Designing a minibinder against an Amycolatopsis HTH marR-type domain-containing protein

Target sequence: MPQEEQDAFDRDPLWTQIGQVIWLLRQTEQNHLPPLRTIEVASAMRIHQTRASELLNDLERLRRVKATKKGRQVTWSLGPEEL

Starting binder: PPLPSERERRELKRLLDEIFEVAERIRKAAPGDERVQRRAFLLKAEGAIQYRAAINGRASAEDVRRILKRILRELRRILEAALQ

Predicted complex (target, then binder):
């Protein structure tokens, strides 16, 4: 049954940037970590912060992620469409 | 990029398993250190994303192997500091 342990990392569609964002934010919630900042998303995905911001803003327009302002920082969590 | 061979897949999985193991050791060695815990989580997540890209032919297995080794070195550095 070693295949099933490997399948724990199978997330449709983790090979796309959108899938990576959604997966990452879901992992943050499942691990009881605070919501991530844009630069942290960019770091985990190995993309520029500008590209991460574009992805996150696009997903926010679709209500798939939610921005929360905490002081001068914006943090990201899953939006209503993903709950 | 071409799909990784069976040998390449096994090596990538071995590296990812070790990344997860070292990240867990960091969690235990630095309880309550939110910044360290968060850093280890993000490195582990980066590794998982890269592994999945390689397995699905979306990134070169060679490139991902180098990335996973770099992640593992950084996690080991963090663990060493936490154990001092």
């Amino acid at each position: 049954m070693p295949q099933e342990e490997q399948d724990a990392f199978d997330r449709d569609p983790l090979w796309t940037q959108i899938g990576q964002v959604i997966w990452l934010l879901r992992q943050t919630e499942q691990n009881h970590l605070p919501p991530l900042r844009t630069i942290e998303v960019a770091s985990a995905m190995r993309i520029h912060q500008t590209r991460a911001s574009e992805l996150l803003n696009d997903l926010e327009r679709l209500r798939r992620v939610k921005a929360t302002k905490k002081g001068r920082q914006v943090t990201w969590s899953l939006g209503p469409e993903e709950l | 990029p071409p799909l990784p061979s069976e040998r390449e897949r096994r090596e990538l999985k071995r590296l990812l398993d070790e990344i997860f193991e070292v990240a867990e050791r960091i969690r235990k060695a630095a309880p309550g250190d939110e910044r360290v815990q968060r850093r280890a989580f993000l490195l582990k997540a980066e590794g998982a994303i890269q592994y999945r890209a390689a397995i699905n032919g979306r990134a070169s297995a060679e490139d991902v192997r180098r990335i996973l080794k770099r992640i593992l070195r950084e996690l080991r550095r963090i663990l060493e500091a936490a154990l001092q």

All structures and binding effects here are computed estimates that only experiments could confirm.

Step 1. L42H changes a leucine on the binder's helix 2 that rests against target L36 and E40. Set against the parent (the best design to date, here the starting binder), the variant is predicted to bind far more weakly and is dropped. It cannot be placed reliably on the target. A polar ring is probably a poor substitute for leucine beside the hydrophobic target L36.

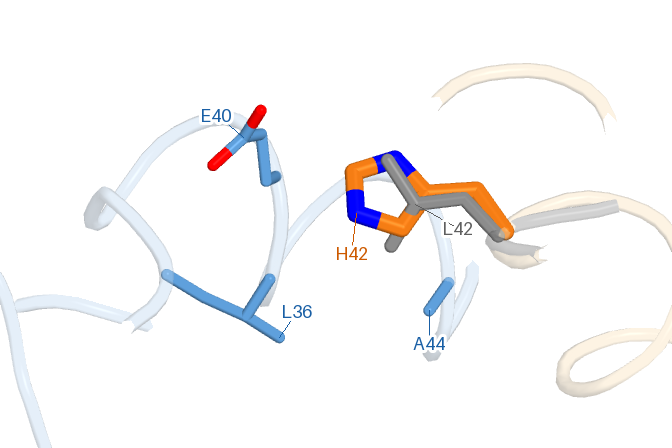
L42H, overlaid on the parent's pose near target L36, E40 and A44, with the old side chain gray, the new one orange and target residues blue. Throughout, dashed lines are the polar contacts of just the one model drawn; the text counts only contacts that most of the models share.

Step 2. In L42D/A45K/Y51E/R52K, binder L42 starts out against target L36 and E40, A45 against target W23, and R52 against target L14, while Y51 has no lasting contact. The computed verdict is strongly destabilizing for binding, so the parent stays. Again no trustworthy complex emerges. Placing charges at the nonpolar contacts of binder 42 and 45 is a likely cause, though the mutations cannot be separated.

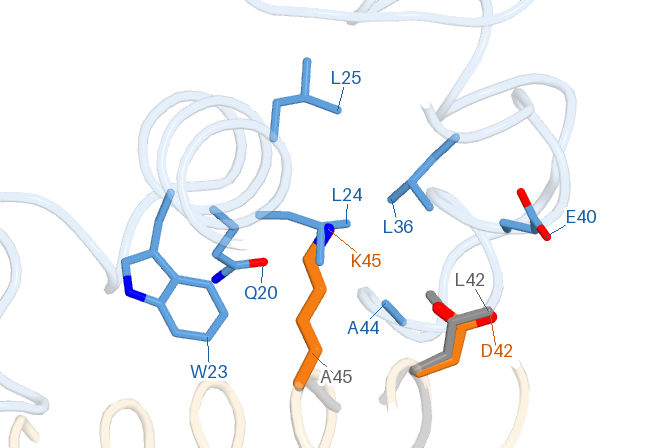
L42D and A45K, overlaid on the parent's pose near target W23, L24, L36 and E40.

Step 3. The binder is changed by I67Y, on helix 3, where the isoleucine lies against target R46. A large impairment of predicted binding follows, and the mutation is set aside. The tyrosine touches and hydrogen-bonds to target R46, but binder Q50 loses that arginine and binder E46 loses target A44. In this parent, the larger ring may unsettle its neighbours.

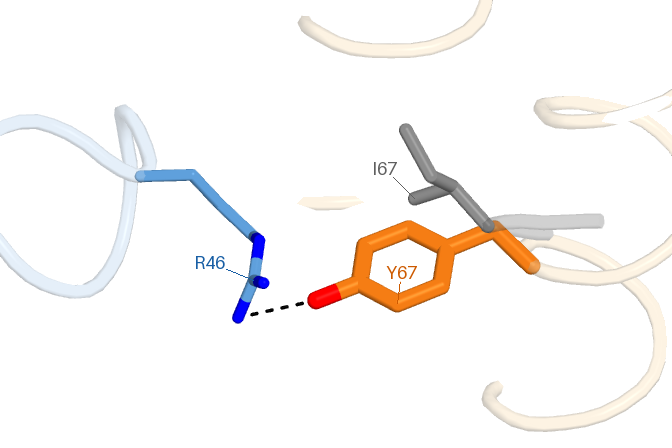
I67Y beside target R46.

Step 4. Binder E46 touches target A44 and forms a salt bridge with target R46. For E46I, the model expects binding to fall steeply, and the parent is kept. The variant finds no dependable binding position. Isoleucine offers neither charge nor hydrogen bonding, which probably suits this polar patch badly.

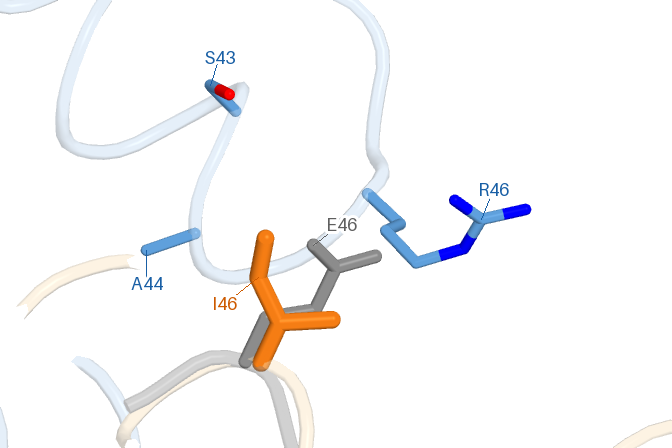
E46I near target S43, A44 and R46.

Step 5. F20Y/F41T alters binder F20, which makes no consistent contact, and F41, whose ring spreads across target L24, Q27, T28, N31 and L33. Compared with the parent, predicted binding is much inferior, and the pair is discarded. Binder Y20 reaches target P2, but T41 retains only target N31 and L33. Threonine is probably too short to cover this surface, although F20Y may contribute.

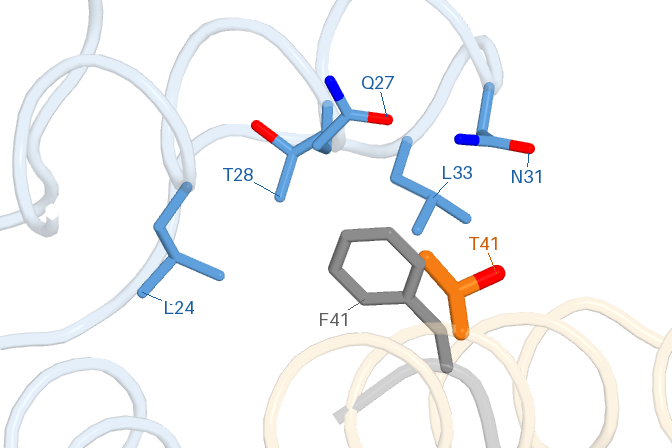
F41T among target L24, Q27, T28, N31 and L33.

Step 6. The mutation is Y51S, at a helix 2 tyrosine with no persistent hold on the target. The predicted verdict is stabilizing for binding, and this variant becomes the parent. The serine makes no regular contact either, but binder I49 now meets target M45 and binder R52 forms a salt bridge with target D12. The benefit looks indirect: removing the ring may let the helix settle differently.

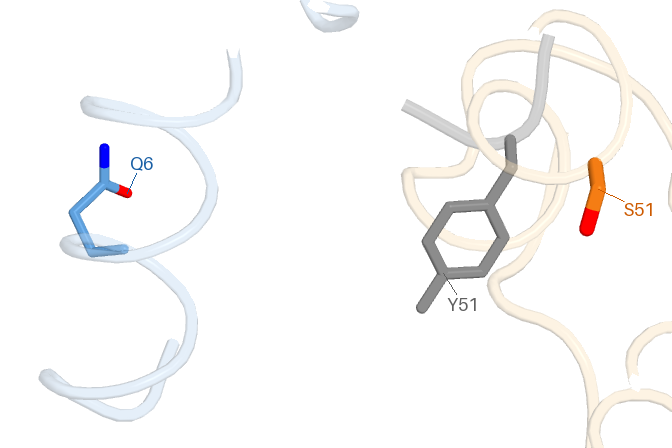
Y51S, shown with target Q6.

Step 7. E46F replaces the binder glutamate that touches target A44 and pairs with target R46. What follows for predicted binding is severe impairment, so the parent stands. As with isoleucine, no reliable complex is obtained. Both single mutations suggest that a bulky hydrophobic group is unwelcome here.

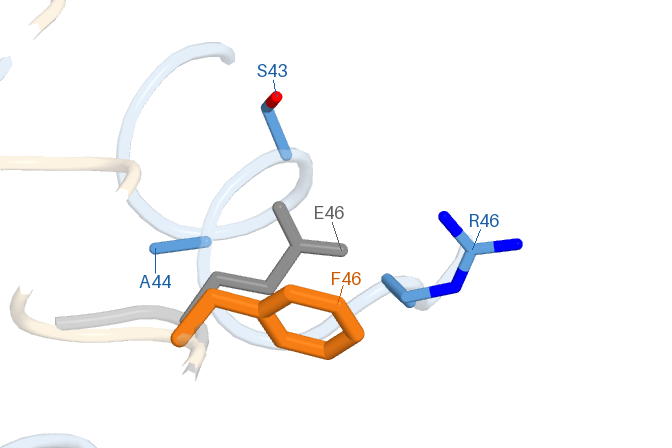
E46F near target S43, A44 and R46.

Step 8. A45V/E46K changes binder A45, which touches target W23, and E46, which contacts target A44 and R46. The model expects binding to fall sharply, and neither mutation is kept. Binder V45 touches target W23 and L24, while binder F41 loses L24. Binder K46 puts a positive charge beside target R46. Repulsion is a plausible cause, perhaps compounded by crowding from the valine.

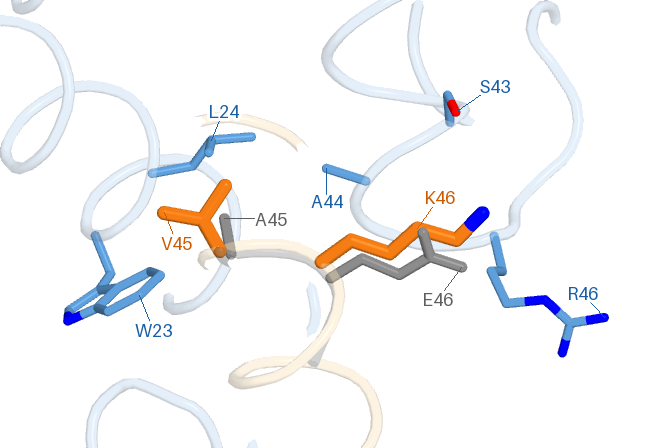
A45V and E46K near target W23, L24, A44 and R46.

Step 9. F41H/R58Q changes binder F41, now against target L24, Q27, T28 and L33, and the binder loop residue R58, which hydrogen-bonds to the backbone of target L14. Predicted binding is superior to the parent's, and both mutations are carried forward. Binder H41 gives up target L24 but keeps the others and hydrogen-bonds to T28. Binder Q58 bonds to the backbone of target W15, while binder R38 loses its bond to target P35. A compact polar ring plausibly suits the partly polar surface, but either mutation could account for the gain.

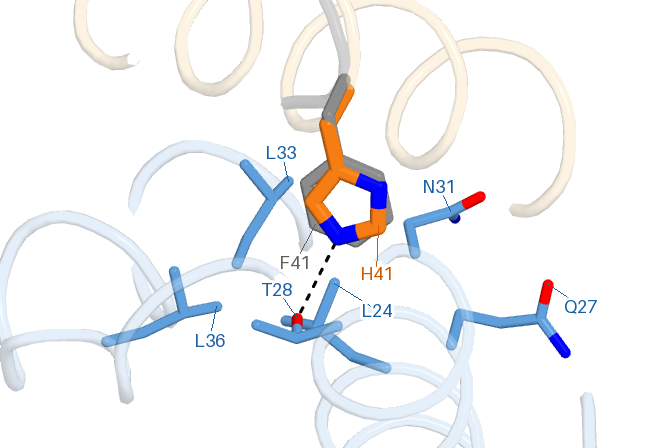
F41H among target L24, Q27, T28 and L33.

Step 10. I67Y is tried in the new parent, where the binder isoleucine still touches target R46. The computed verdict is destabilizing for binding, though less so than in step 3, and the parent is retained. The tyrosine rests on target R46 without a hydrogen bond, and binder R70 no longer sits near that like charge. These contacts do not explain the loss.

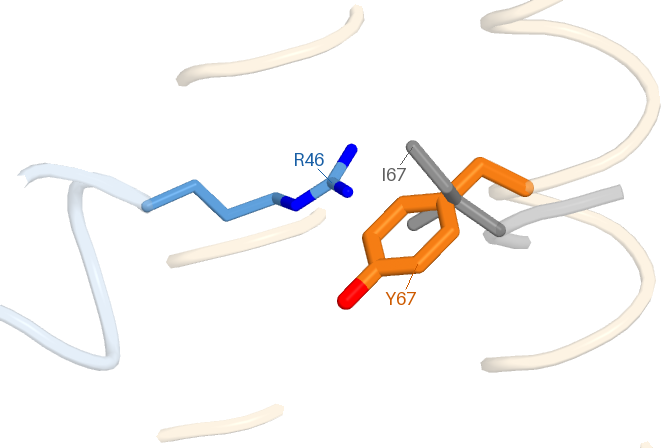
I67Y next to target R46.

Step 11. The binder is changed by Q37L/E46S/A53S/I67Y. Binder Q37 grazes target L33, E46 contacts target A44 and R46, A53 has no stable partner, and I67 touches target R46. Predicted binding is enhanced, and this becomes the parent. Binder S46 trades the salt bridge for a hydrogen bond to the backbone of target A44, while L37 and Y67 keep their predecessors' contacts. Binder S53 and the backbone of binder I49 hydrogen-bond to target W15, and binder R38 bonds to the backbone of target P34 and P35. Binder I49, R52 and N56 lose target M45, L14 and W15, respectively. The new hydrogen bonds may outweigh these losses, and the small serine at 46 may make room for Y67, but no mutation can be credited alone.

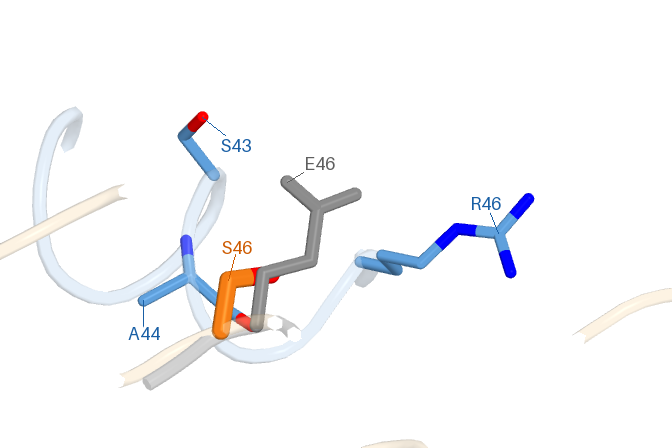
E46S near target S43, A44 and R46.

Step 12. In the parent of E34Y/R38V/H41L/D63W, binder E34 touches target P34, R38 bonds to the backbone of target P34 and P35 and pairs with target E40, H41 bonds to target T28, and D63 pairs with target R46. The model expects binding to fall steeply, so the set is rejected. The variant has no well-defined placement. Removing the salt bridges and hydrogen bonds together probably takes away too much of what orients the binder.

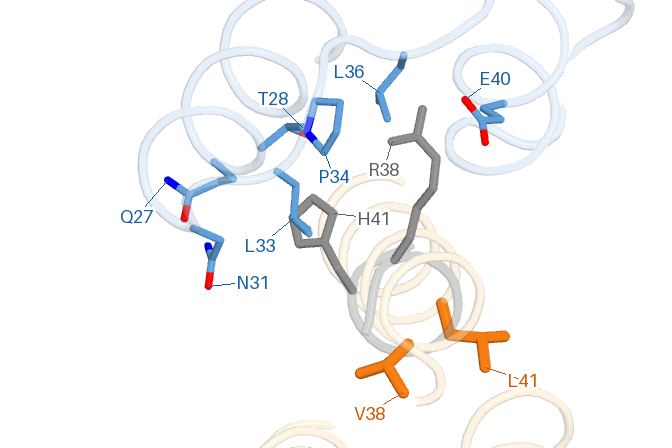
R38V and H41L, overlaid on the parent's pose near target T28, L33, P34 and E40.

Step 13. E34R/I49T/R52N/D63E alters binder E34 (against target P34), I49 (against target W15, Q20 and W23), R52 (against target W15) and D63 (paired with target R46). Beside the parent, predicted binding is far inferior, and the variant is dropped. Binder R34 keeps target P34, but E63 loses the salt bridge. Binder T49 and N52 leave target W15, as do the hydrogen bonds from binder S53 and Q58, although binder N56 now touches it. A looser grip on the tryptophan probably contributes.

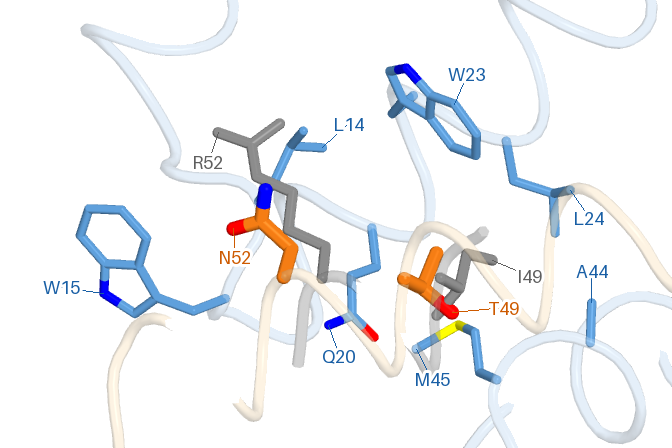
I49T and R52N near target L14, W15, Q20 and W23.

Step 14. E34D/R38K/H41Y/R70K makes conservative swaps at binder E34 (on target P34), R38 (bonded to target P34, P35 and E40), H41 (on target Q27, T28 and L33) and R70 (near target R46). The predicted verdict is strongly destabilizing, leaving the parent in place. Binder Y41 adds hydrogen bonds to the backbone of target L24 and T28, but K38 keeps only the salt bridge, and D34 and K70 disengage. Binder A48 loses target W23, and binder I49 loses target W15. Lysine may be unable to replace arginine's forked hydrogen-bonding tip, and the larger ring may shift the helix.

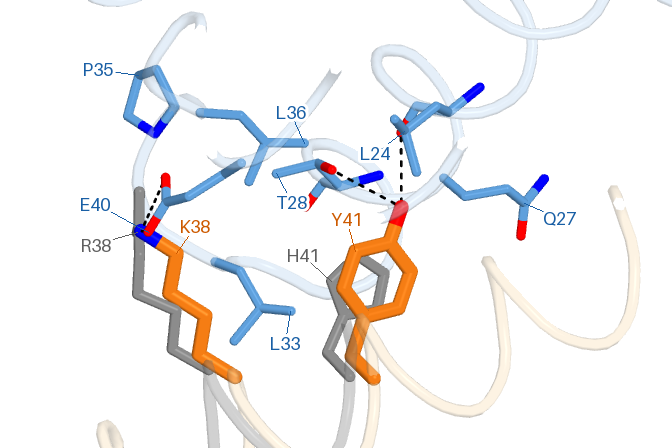
R38K and H41Y near target L24, T28, P35 and E40.

Step 15. The binder is changed by A45I/S53P, where A45 only brushes target W23 and L24, and S53 hydrogen-bonds to target W15. A large impairment is predicted, and both mutations are abandoned. Binder I45 presses against target W23, L24 and Q27, but P53 has no partner, and binder I49 and Q58 lose their bonds to target W15. Proline lacks the hydroxyl and tends to distort a helix, so it may be responsible, as may the added bulk at 45.

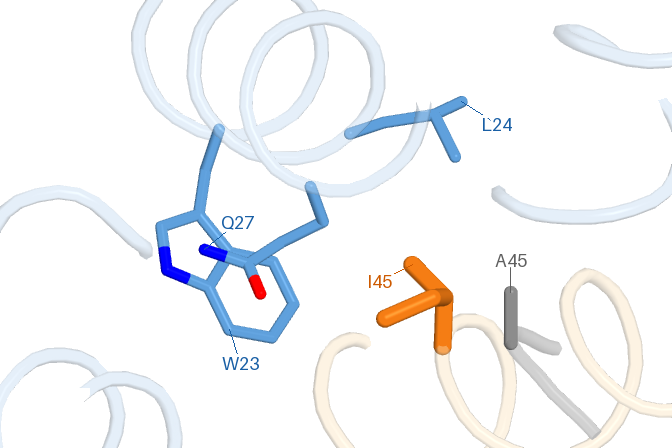
A45I beside target W23, L24 and Q27.

Step 16. I49V/Q58V replaces binder I49, which lies against target W15, Q20 and W23, and Q58, which touches W15 and bonds to its backbone. The model expects binding to fall, so the parent continues. Binder V49 keeps only target Q20 and W23, V58 loses contact, and binder R52 and S53 let go of target W15. The shorter side chains seem less able to hold the tryptophan.

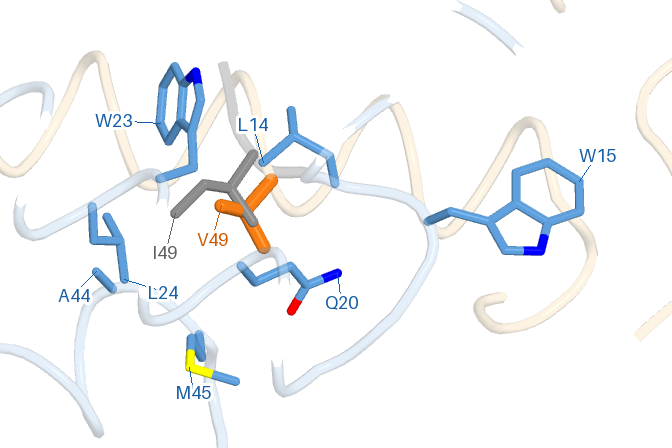
I49V near target W15, Q20 and W23.

Step 17. S46H/I49T changes binder S46, bonded to the backbone of target A44, and I49, on target W15, Q20 and W23. Set against the parent, the variant is predicted to bind much more weakly and is not kept. The binder docks differently, with H46 against target L24, Q27 and T28 and T49 against target E40. A larger residue at 46 and a smaller, polar one at 49 may together spoil the original fit.

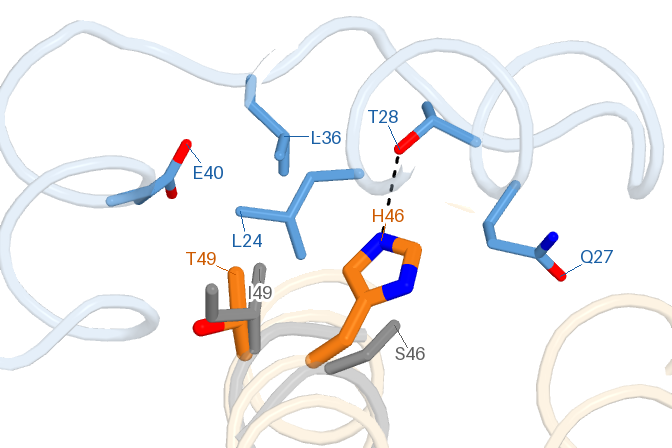
S46H and I49T near target L24, Q27, T28 and E40, with the parent overlaid on the variant's pose.

Step 18. A45F/D63G alters binder A45, lightly touching target W23 and L24, and D63, salt-bridged to target R46. The computed verdict is destabilizing for binding, and the parent is unchanged. Binder F45 contacts target W23, L24 and Q27, but the salt bridge is gone and binder I49 and R52 lose target W15. The ring may prop the helix away from the target, and glycine may also weaken helix 3.

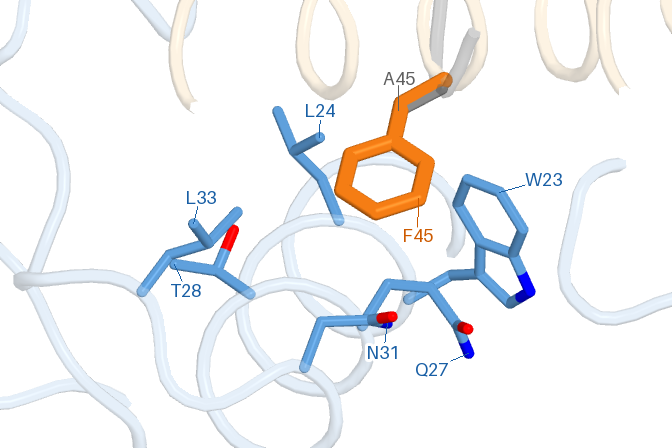
A45F beside target W23, L24 and Q27.

Step 19. The binder is changed by E34V/S46E/S53T/Q58E. Binder E34 touches target P34, S46 bonds to target A44, and S53 and Q58 bond to target W15. Predicted binding is impaired, so the variant is passed over. Binder V34 keeps target P34 and E46 restores the salt bridge to target R46, but T53, E58 and I49 all lack contact with target W15. The recovered salt bridge apparently cannot make up for these losses.

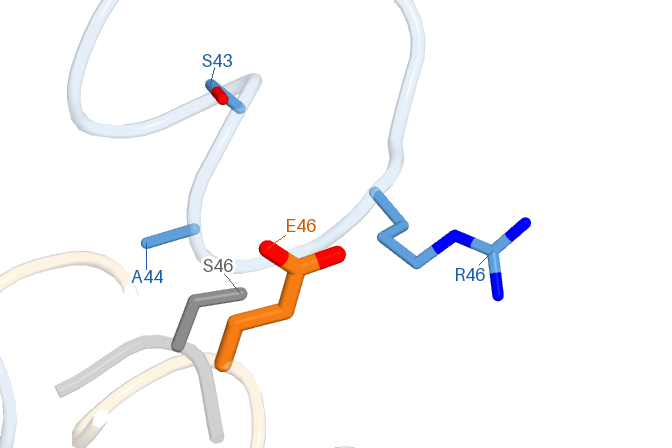
S46E near target S43, A44 and R46.

The best design is the parent from step 11, carrying Q37L/F41H/E46S/Y51S/A53S/R58Q/I67Y. It is predicted to bind far better than the starting binder, with a confidently modelled interface.

Final binder: PPLPSERERRELKRLLDEIFEVAERIRKAAPGDERVLRRAHLLKASGAIQSRSAINGQASAEDVRRYLKRILRELRRILEAALQ

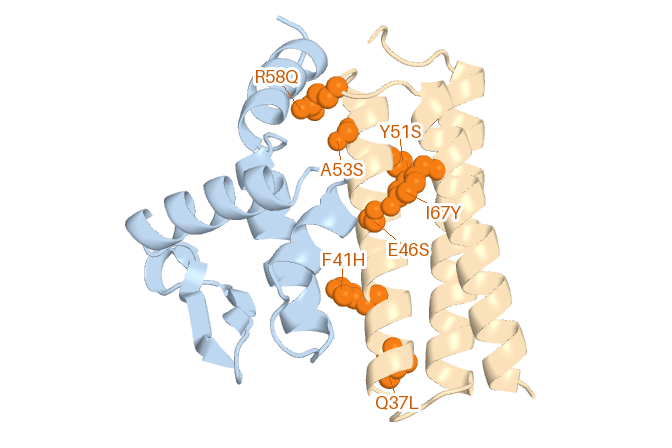
The final complex, with the target pale blue, the binder pale orange and side chains that differ from the start as orange spheres.

The predictions favor an interface carried by the binder's helix 2, though many preferences are inferred from combined mutations. At one end, they favor arginine at binder 38 for target E40 and the backbone of target P34 and P35, a compact polar ring at 41 for target T28, and leucine at 42 against target L36. In the middle, they favor alanine at binder 45, beside A48 and facing target W23, and a small hydrogen-bonding residue at 46 for the backbone of target A44. At the other end, isoleucine at binder 49, arginine at 52, serine at 53 and glutamine at 58 surround target W15. Target R46 is met by binder Q50, D63 and Y67, although the tyrosine is only favored alongside other mutations. Just off the interface, serine is preferred to tyrosine at binder 51.

The predictions disfavor polar or charged replacements at binder 42, enlargement at 45, bulky or positive residues at 46, shorter side chains at 49, and changes that loosen the hold on target W15.